Q: The target is a UspA domain-containing protein from Pseudomonadota, and the binder is a nanobody; each chain is numbered sequentially.
Target sequence: MFNRIMTPVDLAHVDKLERALDCAADLAKHYGLPITYVGVTSSAPGALGHNPKEFSQKLQSFVDGEIDKRGIEATAHTAMANDPATEIDNALIHAIDDTGADLVVMASHLPGAVEYIWPSNGGKIAQHAKCSVMLVRP
Starting nanobody, the first template: EVQLVESGGGLVQPGGSLRLSCTASGMIFNILGMGWYRQAPGNQRELAATITSGDIPLYADSVKGRFTISRDKNTVYLQMNSLKPEDTAVYYCHLRLRVSSRKGESYWGQGTQVTVSS

Predicted complex (target, then binder):
């Protein structure tokens, strides 16, 4: 039996996550589990990405909407990576440990990010032990 | 008719502790979650802690390790330790009941003020 769901989200492409968000919410309600939505932001300075507080506020607003829309218990968790293109695997693996998740429910692709998550992310996350992964395809 | 009765707020110094309680009464069944949200002046209401229908606690990152939620039937308790000025807020008891396979309905208490200041 699972105890905690983690769902990675990309705030720039939330519209492409709907089916994964549905699956996570359905499982959470079926088993009585909480969800932690994880957003990955750059720790390096930048015009839009150098303010982690602003990113976390946007993530929290998204999560609040999902809670109301889907009737779930959930929180937001912001994970940091200097270069998401090369470090997203490690940021997600670290977030699994930080959140205590034993199930990851995630979209099969995000524009520009899918290659980071699959196939190496799925295999690496599964090999990190004690964590099941559900990849939700369109 | 669902009612939530809260107690336990107050004024404490930094580092202090408070224990909130909330009892749900009325037609209570199919609980999806029960817990506490908080709202500081000028901010949006945010989750502090909740317990799911599977009896699994969930905490906001800002309170992990300091707050402990527990439930006894229709009563939920929030033990707040190592309180900081940032914890100052109105704390609302929250109950989510399942109304269909895909929908929950939220019920809110009147709120209890927690103030942490020297």
């Amino acid at each position: 039996m699972f105890n905690r769901i983690m769902t990675p989200v990309d705030l720039a492409h939330v519209d492409k996550l709907e089916r994964a968000l549905d699956c996570a919410a359905d499982l959470a309600k079926h088993y009585g589990l909480p969800i932690t939505y994880v957003g990955v932001t750059s720790s390096a300075p930048g015009a839009l990405g150098h303010n982690p507080k602003e990113f976390s506020q946007k993530l929290q607003s998204f999560v609040d909407g999902e809670i109301d829309k889907r009737g779930i218990e959930a929180t937001a968790h912001t994970a940091m990576a200097n270069d998401p293109a090369t470090e997203i695997d490690n940021a997600l693996i670290h977030a699994i440990d930080d959140t205590g998740a034993d199930l990851v429910v995630m979209a099969s692709h995000l524009p520009g990010a899918v290659e980071y998550i699959w196939p190496s992310n799925g295999g690496k996350i599964a090999q990190h032990a004690k964590c099941s992964v559900m990849l939700v395809r369109p | 008719e669902v009612q939530l009765v809260e107690s336990g707020g107050g004024l404490v110094q930094p580092g202090g502790s408070l224990r909130l309680s909330c009892t749900a009464s009325g037609m209570i069944f199919n609980i999806l979650g029960m817990g506490w949200y908080r709202q500081a002046p000028g901010n949006q209401r945010e989750l502090a802690a909740t317990i799911t229908s599977g009896d699994i606690p969930l905490y906001a990152d800002s309170v992990k390790g300091r707050f402990t939620i527990s439930r006894d039937k229709n009563t939920v308790y929030l033990q707040m330790n190592s309180l900081k000025p940032e914890d100052t807020a109105v704390y609302y008891c929250h109950l989510r009941l399942r109304v269909s396979s895909r929908k929950g309905e939220s019920y809110w208490g009147q709120g209890t003020q927690v103030t942490v200041s020297s």
Every structure and binding effect discussed here is computed from predicted models; none has been measured. The first variant carries two mutations, L to F at position 32 and I to V at position 56. What do the old residues touch, and how does it fare?

A: The binder's L32, in CDR1, only grazes the target's G71 and E73. Its I56, in CDR2, lies against the target's N3, L33 and P34. Computed binding goes down, so the template stays as it is. F32 now rests on the target's A28, K29, G32, G71 and I72, while V56 keeps N3 and P34, adds R4 and loses L33. Elsewhere, the hydrogen bonds from the binder's T50 to E73 and D61 to H77 vanish, though Y37 gains one to E73. A likely reason is that the new aromatic contact doesn't repay those losses, but the two mutations can't be separated.

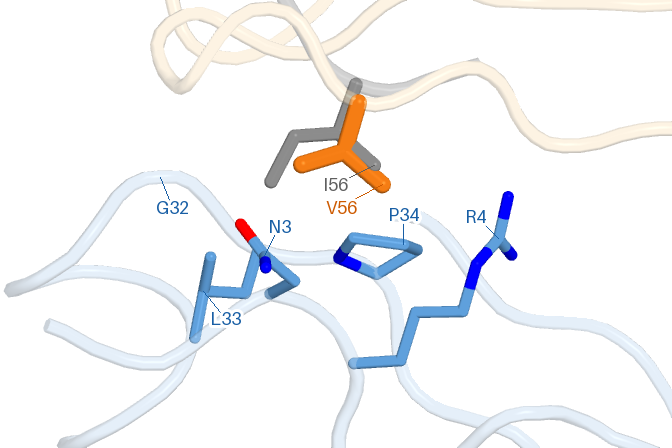
Close-up of I to V at position 56, with the old side chain in gray, the new one in orange and the target's N3, R4, G32, L33 and P34 in blue. Here and below, any dashes link polar atoms that lie close in one sampled model; the description keeps to bonds found in a majority of the models.

Q: The next variant again has L to F at position 32, now with R to K at position 96 in CDR3. What is at stake there?

A: The binder's R96 lies against the target's G71 and forms a salt bridge with E73; L32 has only its slight contacts. This pair is also predicted to be deleterious, and neither mutation is kept. K96 still reaches G71 and E73, adds I72 and hydrogen-bonds to that residue's backbone, but the salt bridge is no longer seen. F32 again spreads over A28, K29, G32, I72 and E73, and the D61 bond to H77 is lost again. Lysine keeps the positive charge, so charge alone doesn't explain the drop. F32 is common to both variants so far, yet neither tests it by itself.

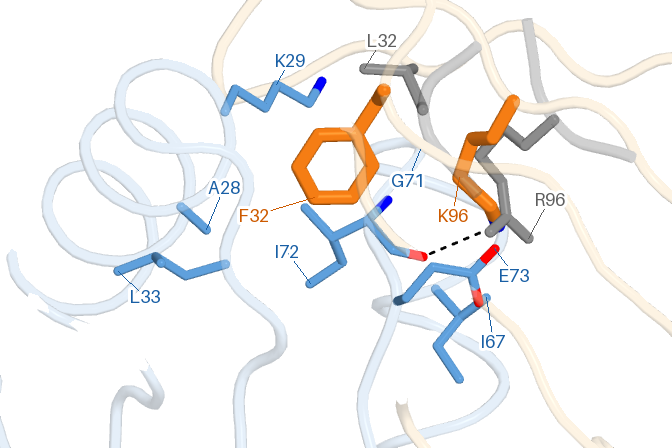
Close-up of L to F at position 32 and R to K at position 96, near the target's A28, K29, L33, I67, G71, I72 and E73.

Q: What about L to Q at position 58 together with R to K at position 102?

A: In CDR2, the binder's L58 packs against the target's P34, E73, A74 and T75. In CDR3, R102 forms a salt bridge with D26, and its backbone hydrogen-bonds to K29. Computed binding goes down sharply, and the template is unchanged. The model no longer settles on a trustworthy arrangement, so there are no new contacts to read. Glutamine puts a polar group where a greasy one sat among P34, A74 and T75, which may hurt; lysine at least keeps its charge near D26. The blame can't be divided between them.

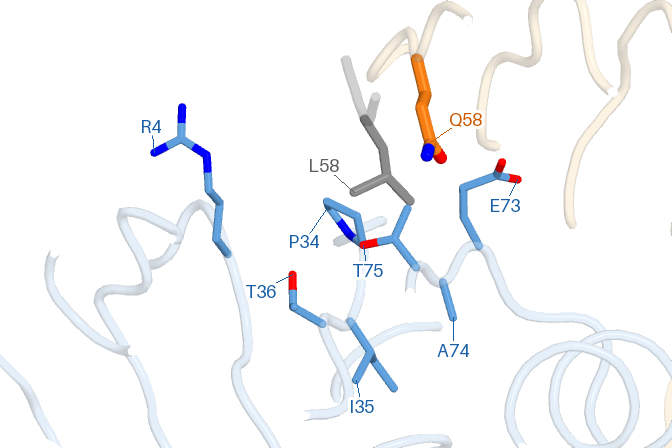
Close-up of L to Q at position 58, near the target's R4, P34, I35, T36, E73, A74 and T75.

Q: Now G to Q at position 54 and I to T at position 56, both in CDR2?

A: The binder's G54 and the target's G32 share a hydrogen bond between their backbones, and I56 has its greasy contacts with N3, L33 and P34. The variant is predicted to be strongly deleterious and is dropped. No dependable placement emerges for either new residue. Threonine is smaller and more polar than isoleucine, so a weaker fit against L33 and P34 is a plausible part of the problem, but Q54 arrives at the same time and its share is unknown.

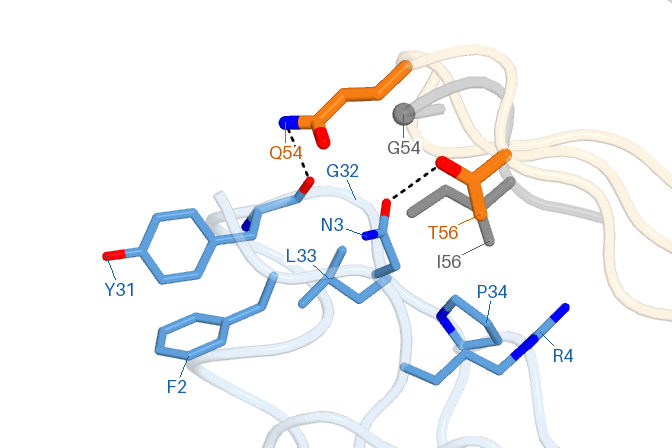
Close-up of G to Q at position 54 and I to T at position 56, near the target's F2, N3, R4, Y31, G32, L33 and P34.

Q: Take a single mutation: R to F at position 96.

A: This is the binder residue that pairs with the target's E73 and lies on G71. The predicted effect is strongly deleterious, and R96 stays in the template. The modelled complex loses its definition, so F96 has no contacts worth reading. The probable cause is charge: phenylalanine has none, so it can't form a salt bridge with E73.

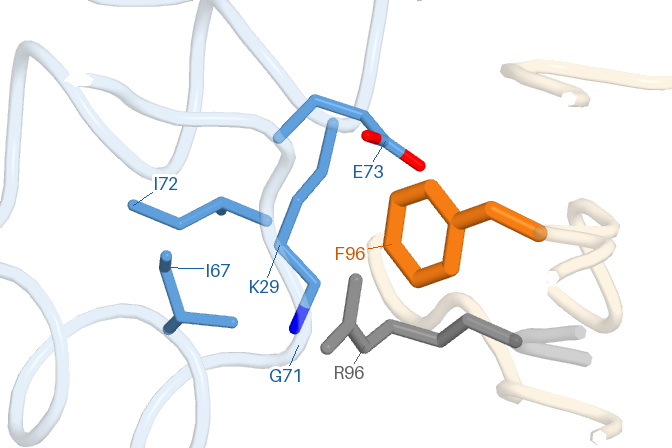
Close-up of R to F at position 96, near the target's K29, I67, G71, I72 and E73.

Q: Next come G to D at position 33 in CDR1 and R to H at position 98 in CDR3. Do the old residues do much?

A: Very little: the binder's G33 just brushes the target's E73, and R98 just brushes K29. Even so, computed binding falls a long way, and the template stands. The predicted pose can't be relied on. D33 would bring a negative charge close to the negative E73, a likely source of repulsion, though H98 changes too and can't be cleared.

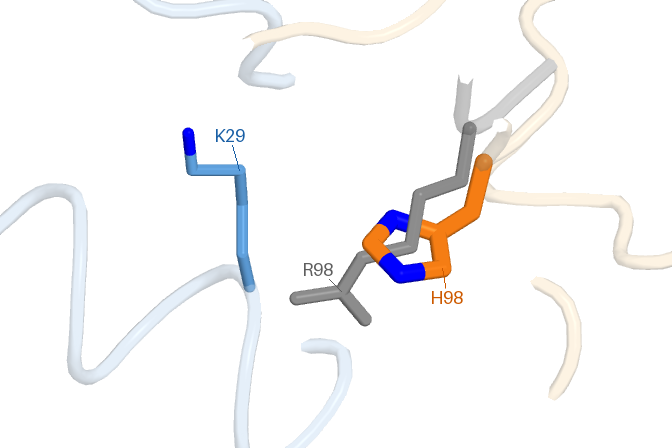
Close-up of R to H at position 98, laid onto the earlier design's pose, with the target's K29.

Q: Then D to G at position 55 and Y to S at position 59, in CDR2?

A: The binder's D55 has no lasting contact with the target, and Y59 only skims T75. Computed binding goes up, and both mutations join the template. The contacts don't show why: G55 still touches nothing steadily, S59 still only skims T75, and the hydrogen bond from T50 to E73 even disappears. Nor can the gain be assigned to one mutation or the other.

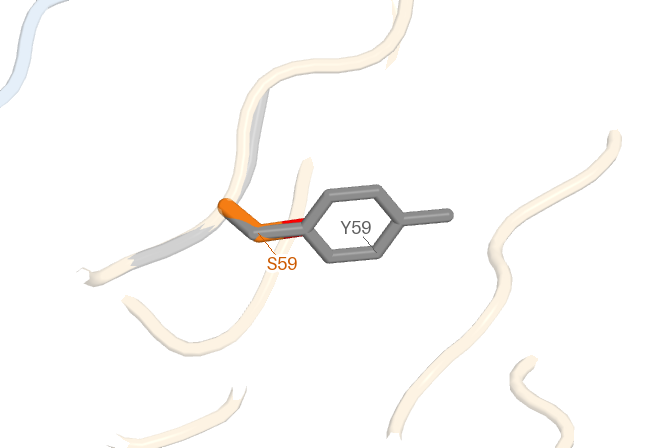
Close-up of Y to S at position 59, where no target residue is close enough to be drawn.

Q: On that new template, what does S to R at position 53 do?

A: The binder's S53, in CDR2, makes slight contact with the target's G32. With arginine there, the variant is predicted to be strongly deleterious, so S53 remains. The model gives no reliable position for R53. Arginine is much larger and carries a charge, but the contacts don't reveal which feature, if either, causes the trouble in this template.

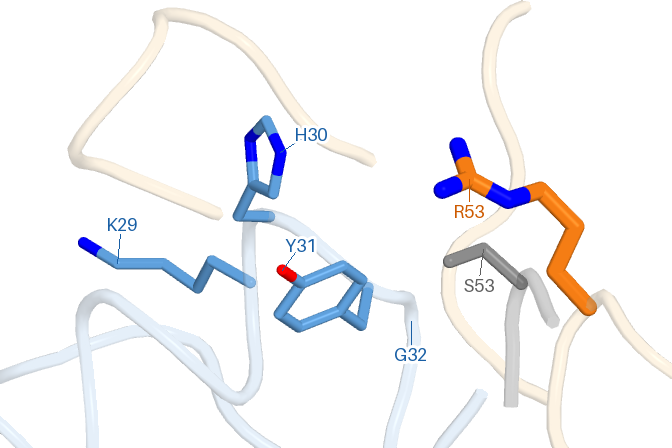
Close-up of S to R at position 53, near the target's K29, H30, Y31 and G32.

Q: And the same S to R at position 53 joined by P to E at position 57?

A: The backbone of the binder's P57 hydrogen-bonds to the target's R4, while S53 has its light touch on G32. Computed binding again drops steeply, and the template doesn't change. Neither new residue is placed with confidence. An acidic side chain near the positive R4 might look attractive, but it doesn't rescue the variant. Since R53 alone fares just as badly in this template, the result says little about E57 itself.

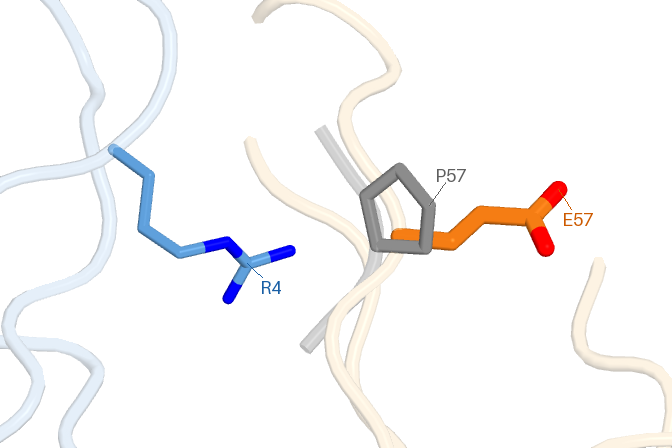
Close-up of P to E at position 57, near the target's R4.

Q: Moving to CDR3, what about G to T at position 104?

A: The binder's G104 makes only marginal contact with the target's G71. The mutation is predicted to be strongly deleterious, and the glycine is retained. No clear interface is modelled for T104. Threonine adds a side chain where there was none, so crowding in or around the loop is a reasonable guess, no more.

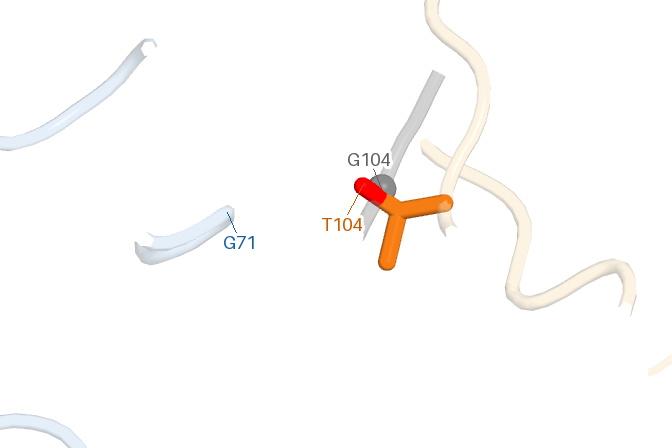
Close-up of G to T at position 104, laid onto the earlier design's pose, with the target's G71.

Q: If G to T at position 104 is combined with S to R at position 53?

A: Both old residues have slight contacts, S53 with the target's G32 and G104 with G71. The predicted loss is large once more, and neither mutation is carried forward. The pose stays unresolved. Each change is harmful alone in this same template, and pairing them brings no predicted rescue; added bulk at two tight spots may contribute.

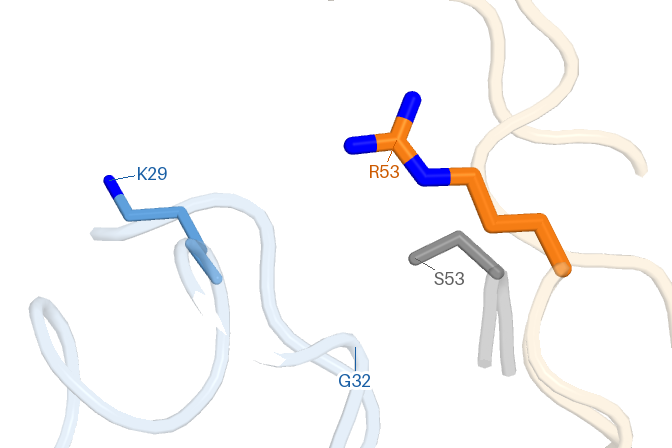
Close-up of S to R at position 53, laid onto the earlier design's pose, with the target's K29 and G32.

Q: Now G to R at position 54 with P to K at position 57?

A: The binder's G54 has its backbone pairing with the target's G32, and the backbone of P57 bonds to R4. Computed binding goes far down, leaving the template alone. Neither side chain gets a believable position. K57 would put a positive charge near the positive R4, so repulsion is a fair suspicion, but this variant alone doesn't separate it from R54.

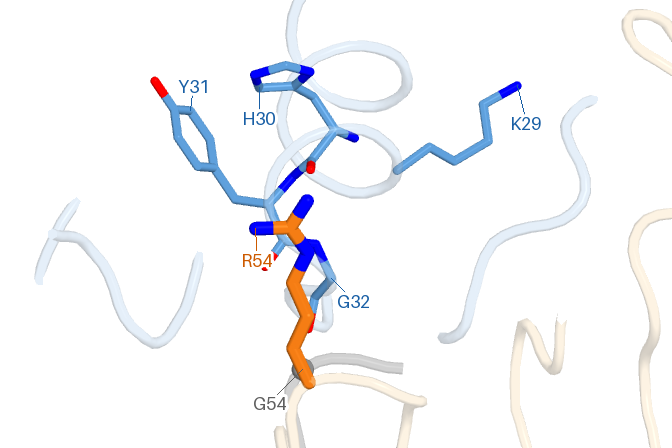
Close-up of G to R at position 54, laid onto the earlier design's pose, with the target's K29, H30, Y31 and G32.

Q: Then what does G to R at position 54 do alone?

A: It starts from the same glycine, paired through its backbone with the target's G32. This time the mutation is predicted to be beneficial, and R54 enters the template. Its side chain hydrogen-bonds to the backbone of F2 and to N3, and it lies against G32. The T50 bond to E73 returns, while L58 gives up its contact with E73. Arginine's length and polarity probably let it reach partners that glycine can't. The comparison also shows that adding K57 is what spoils the previous pair.

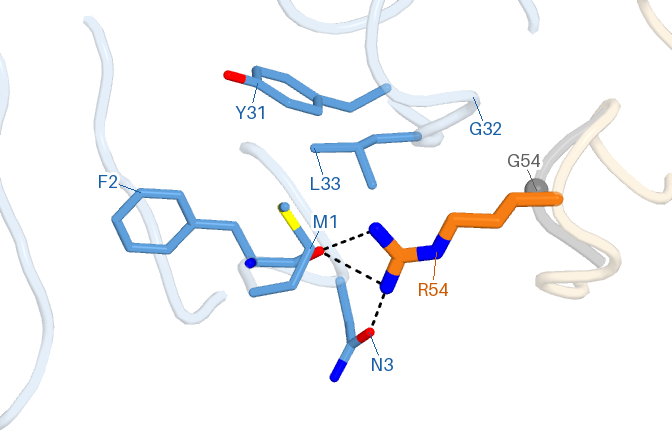
Close-up of G to R at position 54, near the target's M1, F2, N3, Y31, G32 and L33.

Q: With R54 in place, try L to E at position 32 and S to R at position 53.

A: The binder's L32 and S53 both make only faint contacts, L32 with the target's G71 and E73, S53 with G32. Computed binding goes up, and both mutations are kept. R53 now hydrogen-bonds to the backbone of K29 and H30 and packs on G32. E32 merely grazes K29, G32 and G71, and the binder's Q44 gains a hydrogen bond to D64. The new polar contacts of R53 likely help. Yet R53 failed in the earlier template, which lacked both E32 and R54, so its success seems to depend on its surroundings; which neighbor matters is untested.

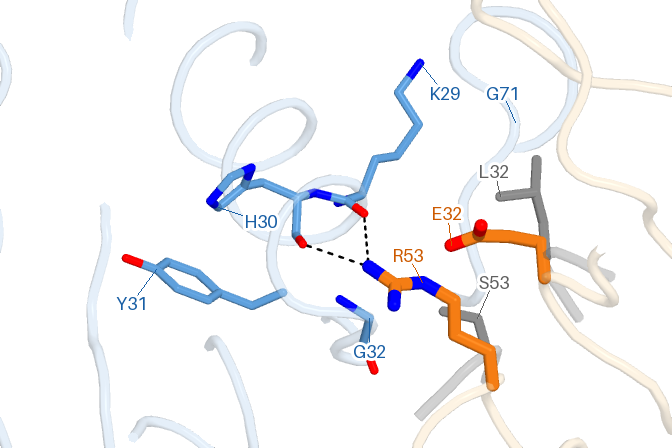
Close-up of L to E at position 32 and S to R at position 53, near the target's K29, H30, Y31, G32 and G71.

Q: And R to W at position 54, in this newest template?

A: The binder's R54 is holding the backbone of F2, the side chain or backbone of N3, and the surface of G32. Replacing it is predicted to be strongly deleterious, so R54 stays. W54 has no dependable modelled pose. Tryptophan is bulky, aromatic and uncharged, and probably can't stand in for arginine's polar contacts.

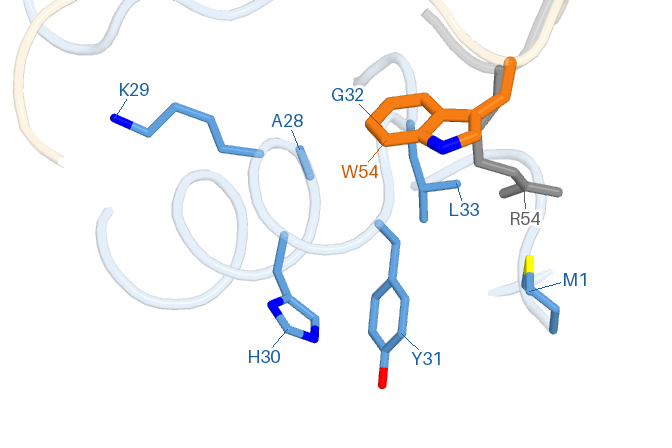
Close-up of R to W at position 54, laid onto the earlier design's pose, with the target's M1, A28, K29, H30, Y31, G32 and L33.

Q: Which design ends up best?

A: The one carrying E32, R53, R54, G55 and S59. Its computed binding is far better than that of the starting nanobody, and its modelled interface is confident.
Best design: EVQLVESGGGLVQPGGSLRLSCTASGMIFNIEGMGWYRQAPGNQRELAATITRRGIPLSADSVKGRFTISRDKNTVYLQMNSLKPEDTAVYYCHLRLRVSSRKGESYWGQGTQVTVSS

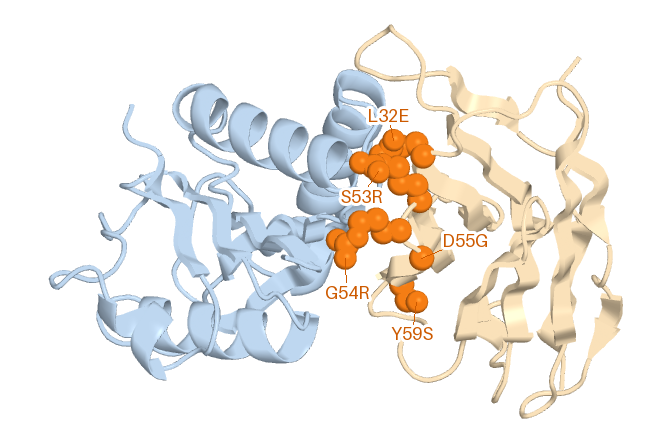
The whole complex, with the target in pale blue, the binder in pale orange and the side chains that differ from the start as orange spheres.

Q: So what does this target want from a binder?

A: The predictions favor a CDR2 that combines polar reach with a greasy patch. At position 54, a long, positive arginine suits F2 and N3, while tryptophan fails and glutamine fails in company with T56. At 53, arginine can use the backbone of K29 and H30, but only in the template with R54 and E32 does it do so. T50 and T52 add hydrogen bonds to E73 and the backbone of G32.

At 56 and 58, isoleucine and leucine sit against P34 and its neighbors; the polar replacements coincide with large losses, though always beside another mutation. Proline at 57 is best left alone: lysine there is harmful, and glutamate is unproven.

In CDR3, arginine at 96 answers E73. Phenylalanine is strongly unfavorable, and lysine, tested only beside F32, brings no gain. R102 pairs with D26, and its one replacement, lysine, was tested only with Q58. Glycine at 104 is favored over threonine. Phenylalanine at 32 goes with weaker predicted binding in both its pairs, whereas glutamate belongs to a successful one. Avoid, above all, giving up the charge facing E73 or adding positive charge beside R4.